Designing an antibody Fv against a bacterial plasmid stabilization protein

Target, a plasmid stabilization protein from bacteria (residues unprefixed): MNYAARWQLVVDRDVHKTLQRFPKKDADRILSAIAEMATNPYSGDVSKMRGEREVWRRRVGPYRIFYEVLLPQRTVHIFRLVRRTSTTY

Starting Fv (heavy chain H:, light chain L:, each numbered sequentially): VH: QVQLVQSGAEVKKPGASVKVSCKASGYTDKLARYNWMRQAPGQGLEWMGWIEVLGGTTKYADKFQGRVTFTLDTSISTAYMELSRLRSDDTAVYYCARTDGGSPEIKYWGQGTLVTVSS VL: DVVMTQSPLSLPVTLGQPASISCRSSQSLVVTISLTLLHWYLQKPGQSPQLLIYKASNRASGVPDRFSGSGSGTDFTLKISRVEAEDVGVYYCMQNYGVTSTFGQGTKLEIK

Backbone model:
């Protein structure tokens, strides 16, 4: 039941701009992962980041979505999106 | 830019329903939310709820829960608000408004739709 | 729900003078380092509302720099450094702290 688990999604402008630059197929996969966060921000291939805040990372192929889970506000704040790059060393 | 164009004014009797449409021009943003507000004559803005484009999930203000339904037709970039069991105090201008992508603020507003409920 | 209280509700101002509008929330709207969920709107006579300030202090595109927003926690202020005739209308603060949203009662700004 989506209304019982509903989270407000707040996506930073930089994340939105980054999504627009990715290939359409990849952007659609990332958008599907973001949609799942509105229902359950803890599902999927996720890791909690070290620190005092509820900061999480979700993997989607070569991409990493970074977000905060704000429980009192029932809000998922997506603040960073990167494509994992190869190490050249 | 996004422009929102709403359906025309409506006159309804108590107990009827009204469905207001809100068509977005051109640009599609899957991260956006459509918010619905109303404003009774001479009164302030009242938030009714939102529908999220990504996944179609809704949240309704408690006052309207059970009487209001939001839907989307993404093929024609149109959001709908249906309010049932109308009362005279539902007379208001109804606004749709859209966020700027996934940002929290409501940025783009429709022109408003006057709904008059009279016996 | 979060209650938003605006003050004053009526604000007559002489052209060229500063104006200040207060908005108080029943709960803190500062939720994290970059996310303050308080926004300001202007509804000019006969028009739909328009966004002025978002996330407490950010001017929306095309909004003159005579408008500024400030505040933190539960207390927020919209300032107009020099009121112009085009600034007439009703000002609303709005919160979307959680999944629900609430507007203040509105402040009607008029030229006296």

All structures and binding outcomes here are computed predictions, with no measurements behind them.

1. Problem: With the starting Fv as the template, what follows from serine in place of H:Thr57 (CDR-H2) and proline in place of L:Ile33 (CDR-L1)? Solution: Predicted binding is essentially unchanged, and the template stays. H:Ser57 still rests against target Arg6 and adds a hydrogen bond to it, so threonine's methyl group seems dispensable. L:Pro33 gives up only a glancing contact with Arg53.

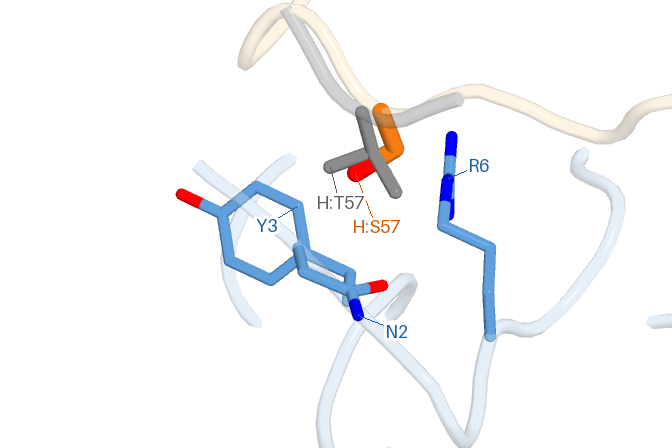
Serine in place of H:Thr57 near target Asn2, Tyr3 and Arg6, with the old side chain gray, the new one orange and target residues blue. Each close-up shows one of several predicted models, with close polar atoms joined by dashes; the text follows the consensus of the predictions, so the two can differ.

2. Problem: What about aspartate in place of both H:Thr57 and L:Ile33? Solution: Predicted affinity falls sharply, so neither mutation is kept. The original residues lie by Arg6 and Arg53, which might seem to invite acidic partners, yet the Fv can no longer be placed reliably. No contacts are available to explain the loss.

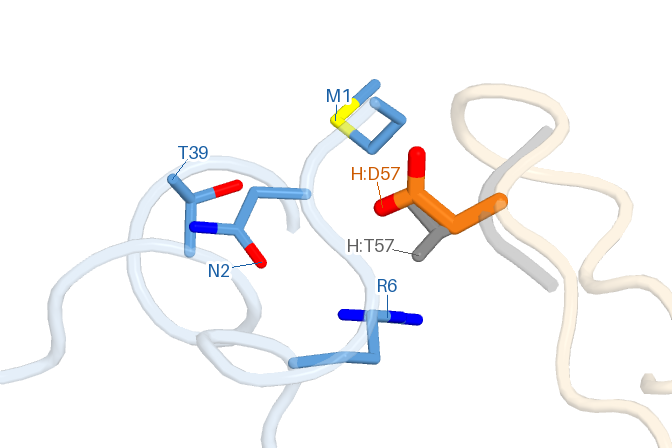
Aspartate in place of H:Thr57, with target Met1, Asn2, Arg6 and Thr39.

3. Problem: How does a design fare with leucine in place of H:Asp29 (CDR-H1), serine in place of H:Glu52 (CDR-H2) and tyrosine in place of L:Val99 (CDR-L3)? Solution: The modelled interaction gets weaker, and the template stands. There, H:Asp29 hydrogen-bonds to His16, H:Glu52 lies against Leu9 and L:Val99 meets Arg74. The new binding geometry is too uncertain to show which mutation matters.

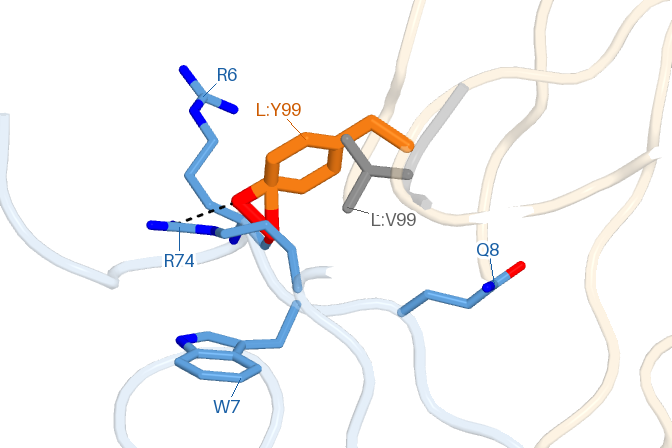
Tyrosine in place of L:Val99, with target Arg6, Trp7, Gln8 and Arg74.

4. Problem: What is the effect of threonine in place of H:Gly55 (CDR-H2) and leucine in place of L:Val99? Solution: The modelled interface improves, and this design becomes the template. H:Thr55 reaches Ala35 on a target helix, where glycine made no lasting contact, while L:Leu99 touches Gln8 as well as Arg74. The added packing from one or both plausibly outweighs a lost salt bridge between H:Lys30 and Asp28.

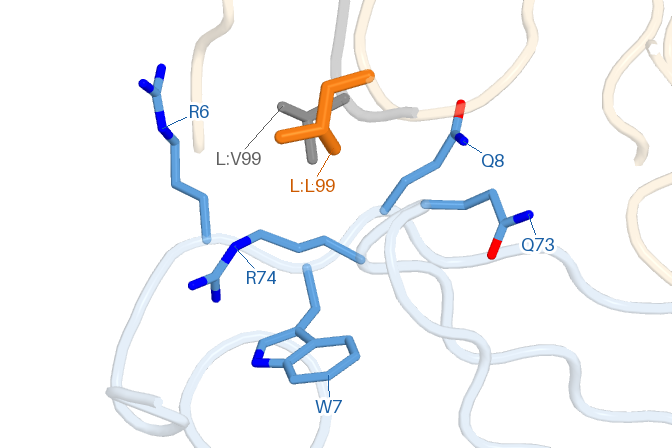
Leucine in place of L:Val99, with target Arg6, Gln8 and Arg74.

5. Problem: What happens with histidine in place of H:Asp29 and tyrosine in place of H:Thr55? Solution: Predicted binding is greatly reduced, and the template is retained. The aspartate had bonded to His16, and the threonine had fitted against Ala35. Bulky rings may crowd these helical surfaces, but without a dependable model of the complex that remains a guess.

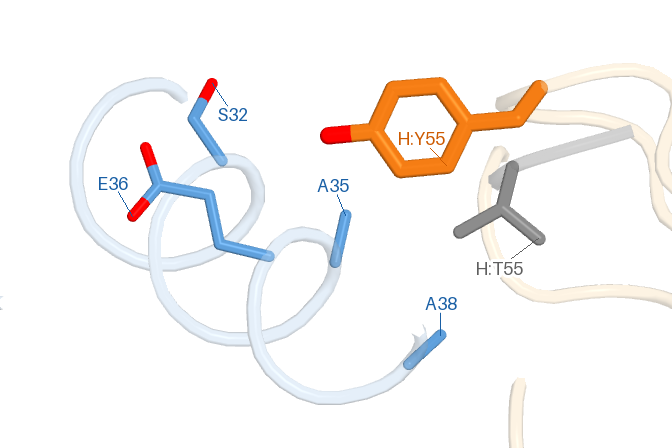
Tyrosine in place of H:Thr55, with target Ser32, Ala35, Glu36 and Ala38.

6. Problem: What comes of tryptophan in place of H:Asp100 and isoleucine in place of H:Gly102 (both CDR-H3), plus tryptophan in place of L:Val31 (CDR-L1)? Solution: The modelled interface deteriorates severely, and the mutations are dropped. H:Trp100 trades a salt bridge with Arg13 for packing against Arg13, His16 and Lys17. H:Ile102 keeps the backbone bond to Val11 and presses on Leu9 and Val11, while L:Trp31 adds Val10 and Thr75 to its partners Leu70 and Gln73. However, H:Leu31 loses Val11, H:Glu52 stops packing against Leu9 and L:Thr32 loses its bond to Glu68, suggesting that the bulk disturbs the existing fit.

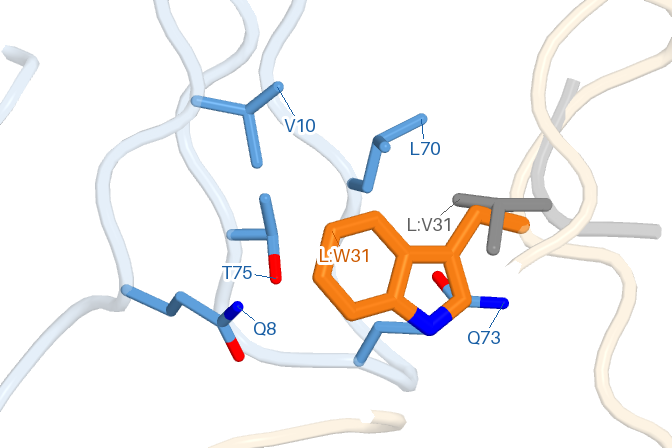
Tryptophan in place of L:Val31, with target Val10, Leu70, Gln73 and Thr75.

7. Problem: How does aspartate in place of both H:Gly102 and H:Ser103 (CDR-H3) affect the prediction? Solution: The modelled interaction gets much weaker, leaving the template as it is. The glycine had paired with the backbone of Val11, and the serine had grazed Val11 and Arg13. No trustworthy arrangement emerges for the new design; adjacent negative charges may sit poorly along this strand edge.

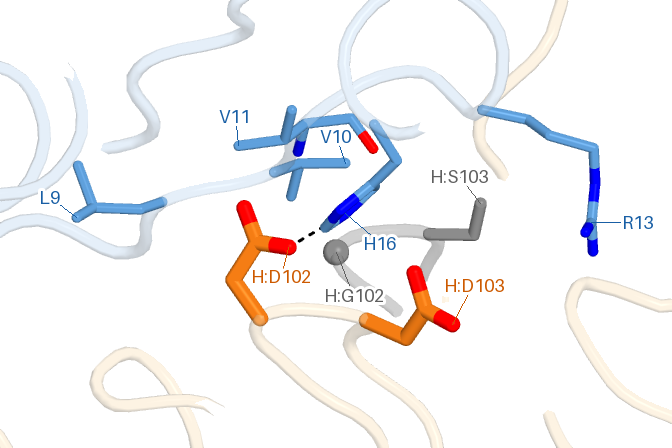
Aspartate in place of H:Gly102 and H:Ser103, with target Val10, Val11, Arg13 and His16.

8. Problem: What results from phenylalanine in place of H:Tyr27 and serine in place of H:Arg33 (both CDR-H1), with leucine in place of L:Ser34 (CDR-L1)? Solution: Predicted affinity holds about level, and the template stays. H:Phe27 lacks the hydroxyl for bonding to Gln20, H:Ser33 no longer reaches the Leu9 backbone, and L:Leu34 loses a faint contact with His77. The H:Asp100 salt bridge to Arg13 and the L:Thr32 contacts with Glu68 also vanish. These polar links apparently add little net benefit, perhaps because water can replace them.

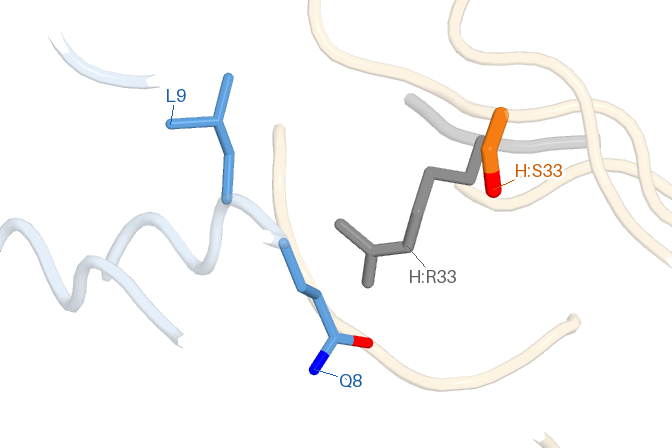
Serine in place of H:Arg33, with target Gln8 and Leu9.

9. Problem: Where do glutamate in place of H:Ser103 and leucine in place of L:Val31 lead? Solution: Predicted affinity rises, giving a new template. Where serine made only marginal contact, H:Glu103 hydrogen-bonds to the Arg13 backbone and lies against Asp12, despite their like charges. L:Leu31 keeps Leu70 and Gln73, and neighboring L:Thr32 now meets Leu70 too. Either the new bond or snugger nonpolar packing could be responsible.

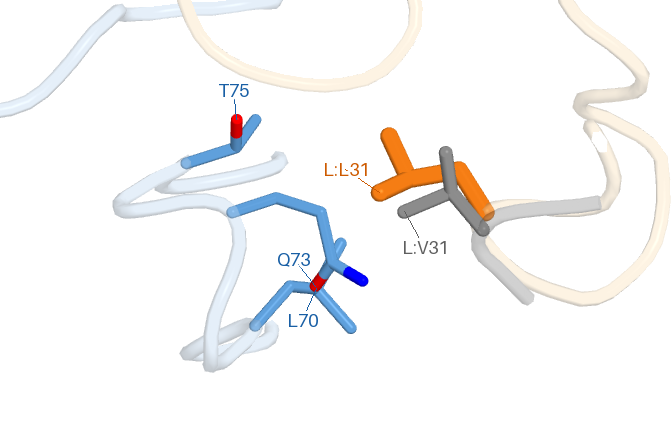
Leucine in place of L:Val31, with target Leu70, Gln73 and Thr75.

10. Problem: What is expected from alanine in place of H:Thr57, leucine in place of H:Ile106 (CDR-H3) and leucine in place of L:Tyr97 (CDR-L3)? Solution: The modelled interaction gets stronger, and all three mutations enter the template. H:Ala57 contacts Tyr3 and Ala5 instead of Arg6, H:Trp50 gains Ala5, and H:Thr58 touches Asn2 and pairs with the Tyr3 backbone. A small nonpolar residue may let the target's N-terminal loop settle along CDR-H2, although alanine is not tested alone. L:Leu97 stays against Gln73 without tyrosine's hydrogen bond, and H:Leu106, like the isoleucine, makes no stable contact. Elsewhere, H:Glu52 loses a bond to the Leu9 backbone, and the H:Glu103 charge is no longer close to Asp12.

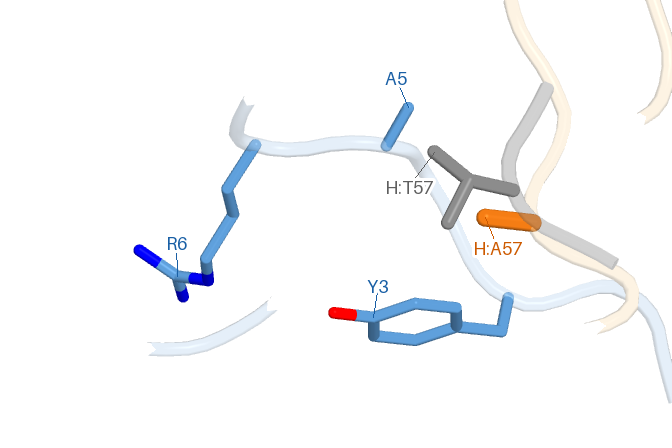
Alanine in place of H:Thr57, with target Tyr3, Ala5 and Arg6.

11. Problem: How does the template respond to leucine in place of H:Lys30 (CDR-H1), arginine in place of L:Ile33 and glutamine in place of L:Asn96 (CDR-L3)? Solution: Predicted binding is about the same, and nothing is carried forward. H:Leu30 skims target Leu31 much as lysine did, and L:Arg33 loses only a marginal contact with Arg53. L:Gln96 keeps the bond to Gln8, probably because it comes from the binder's backbone. H:Tyr27 loses its bond to Gln20, H:Asp29 loosens from His16 and H:Glu103 nears Asp12 again, without evident net cost.

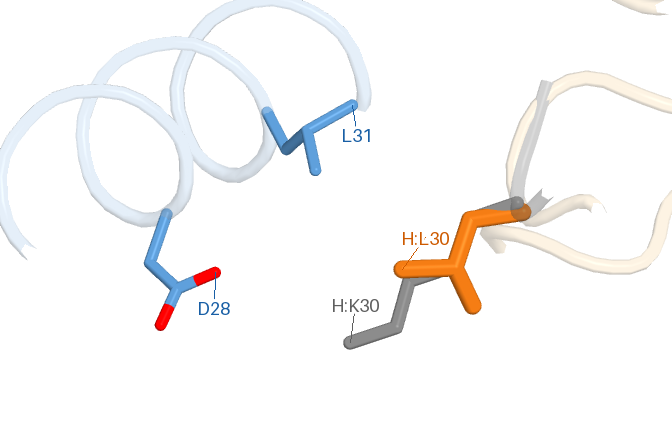
Leucine in place of H:Lys30, with target Asp28 and Leu31.

12. Problem: What does valine in place of both H:Leu54 (CDR-H2) and L:Thr32 (CDR-L1) do? Solution: Predicted affinity falls steeply, so the template remains. H:Leu54 spans a hydrophobic helical patch of target Leu31, Ile34 and Ala35, whereas the shorter valine reaches only Ala35. L:Val32 keeps Leu70 but, lacking a hydroxyl, loses Glu68. H:Glu103 also loses its bond to Arg13, and L:Leu99 shifts from Arg6 to Arg74. Uncovering the patch is a plausible cause, though not an isolated one.

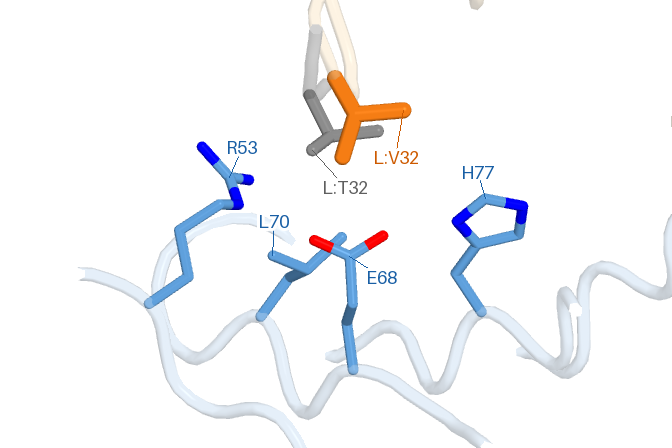
Valine in place of L:Thr32, with target Arg53, Glu68, Leu70 and His77.

13. Problem: What follows from leucine in place of H:Glu52, serine in place of H:Asp100 and threonine in place of L:Ser34? Solution: Predicted binding is improved, and this design takes over as the template. The contacts do not explain why. H:Leu52 only brushes Leu9 and Ala38, as glutamate did, and the other two positions have no persistent partner before or after. Some contacts even lapse, including the L:Thr32 bond to Glu68. Removing unpaired charges might lower the cost of shedding water on binding.

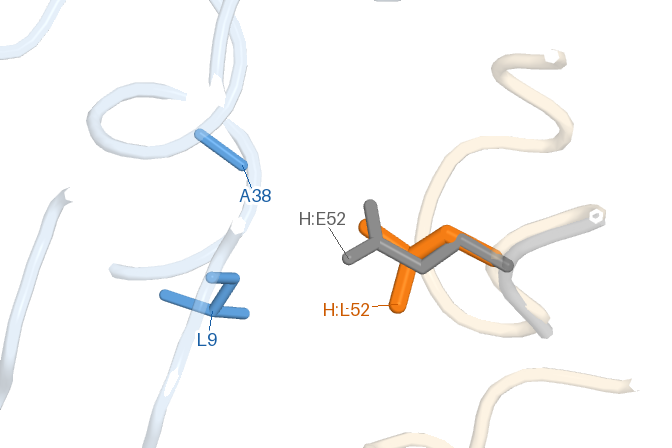
Leucine in place of H:Glu52, with target Leu9 and Ala38.

14. Problem: How does a design fare with alanine in place of H:Leu54 and tryptophan in place of L:Leu97? Solution: The modelled interface deteriorates, and the template is kept. H:Ala54 loses target Leu31 and Ile34 and scarcely reaches Ala35. H:Leu31 takes up Ile34 and Ala35 but abandons Val11 and His16, while H:Arg33 switches its bond from Leu9 to Gln8. L:Trp97 simply stays against Gln73, so shortening H:Leu54 again looks the likelier cause.

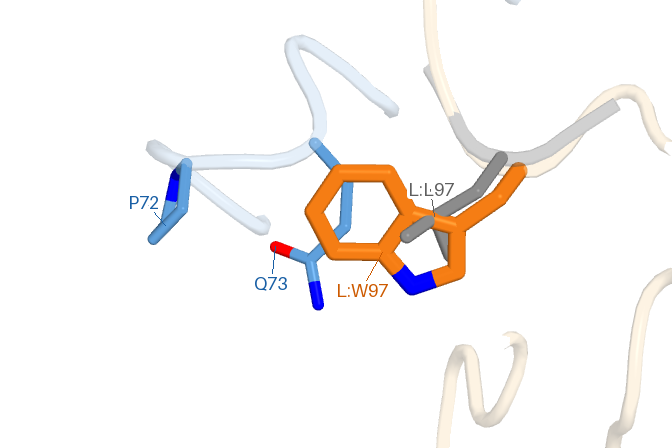
Tryptophan in place of L:Leu97, with target Pro72 and Gln73.

15. Problem: What happens with threonine in place of H:Asp29 and aspartate in place of H:Gly102? Solution: The modelled interaction gets far weaker, and both mutations are discarded. H:Thr29 sits more firmly against His16, and H:Asp102 contacts His16 and forms a salt bridge with Arg13. The backbone bond to Val11 is gone, however, and the charge pair seems a poor substitute for glycine's close approach to the strand.

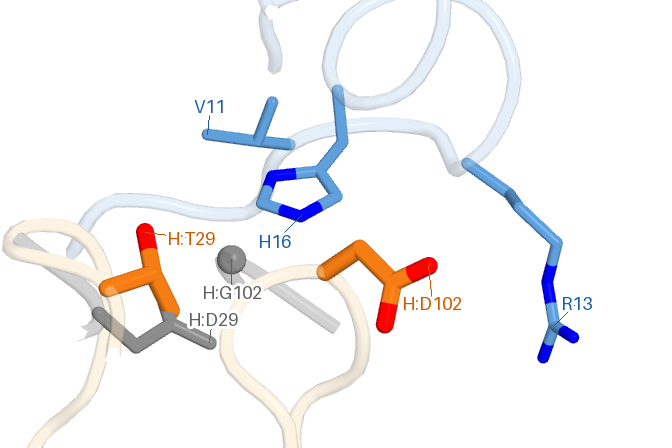
Aspartate in place of H:Gly102 and threonine in place of H:Asp29, with target Val11, Arg13 and His16.

16. Problem: What is the effect of methionine in place of H:Gly102, histidine in place of L:Leu37 (CDR-L1) and threonine in place of L:Gly98 (CDR-L3)? Solution: Predicted binding is heavily reduced, and the template stands. H:Gly102 and L:Gly98 had bonded through their backbones to Val11 and Gln8, respectively, with L:Leu37 just reaching Gln8. Larger side chains may obstruct that approach, but the new complex is too uncertain to confirm it.

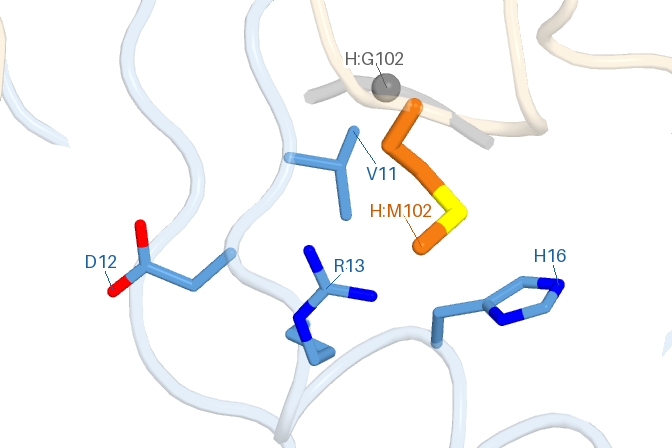
Methionine in place of H:Gly102, with target Val11, Asp12, Arg13 and His16.

17. Problem: What comes of leucine in place of H:Thr58 (CDR-H2) and serine in place of L:Gly98? Solution: Predicted affinity is practically unchanged, so the template stays. H:Leu58 preserves the backbone pairing with Tyr3 and Ala5 and adds packing against Asn2 and Tyr3. L:Ser98 retains the bond to Gln8 while touching Gln73 and bonding to its backbone. Both mutations seem tolerated because the existing backbone bonds survive, but the extra contacts bring no clear gain.

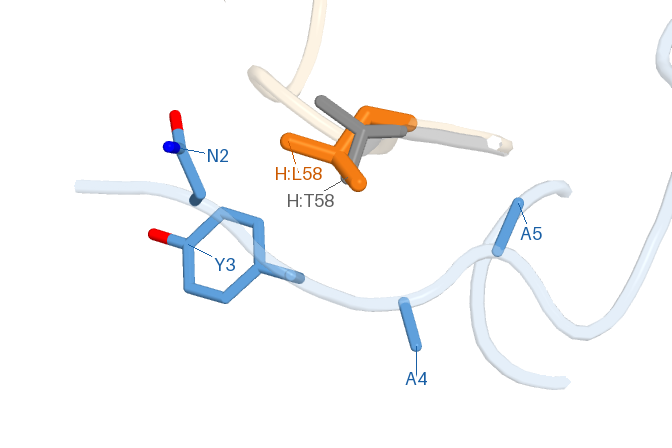
Leucine in place of H:Thr58, with target Asn2, Tyr3, Ala4 and Ala5.

The best overall is design 13, which also carries the mutations of designs 4, 9 and 10. Its predicted binding is greatly improved over the start, and its interface is modelled with confidence.

Final Fv: VH: QVQLVQSGAEVKKPGASVKVSCKASGYTDKLARYNWMRQAPGQGLEWMGWILVLTGATKYADKFQGRVTFTLDTSISTAYMELSRLRSDDTAVYYCARTSGGEPELKYWGQGTLVTVSS VL: DVVMTQSPLSLPVTLGQPASISCRSSQSLVLTITLTLLHWYLQKPGQSPQLLIYKASNRASGVPDRFSGSGSGTDFTLKISRVEAEDVGVYYCMQNLGLTSTFGQGTKLEIK

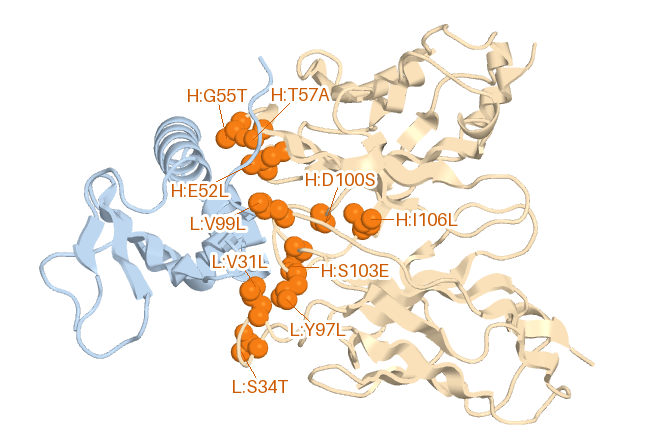
The whole final complex, with the target pale blue, the binder pale orange and side chains that differ from the start as orange spheres.

The predictions favor a binder that hydrogen-bonds closely along the target's N-terminal stretch. H:Gly102 pairs with the Val11 backbone, H:Thr58 pairs with Tyr3 and Ala5, and the backbones of L:Asn96 and L:Gly98 bond to Gln8. Glycine is preferred at H:102, since every design replacing it fares far worse, although always alongside other mutations. H:58, L:96 and L:98 accept some variation. Improved designs also carry a small alanine at H:57 and a glutamate at H:103 that reaches the Arg13 backbone.

Around these bonds, the predictions favor medium-sized, mostly nonpolar side chains. H:Leu54 and H:Thr55 cover the helix around Ala35, and H:Leu31 spans target Val11, His16 and Leu31. L:Leu31 and L:Leu97 cover the Leu70 and Gln73 region, L:Leu35 meets His77, and L:Leu99 lies along Arg6 to Gln8. Uncharged residues appear to suit H:52 and H:100. With the caution that no mutation is tested alone, the predictions argue against shortening H:Leu54, putting large aromatic rings at H:55, H:100 or L:31, and adding aspartate merely because a target arginine is near.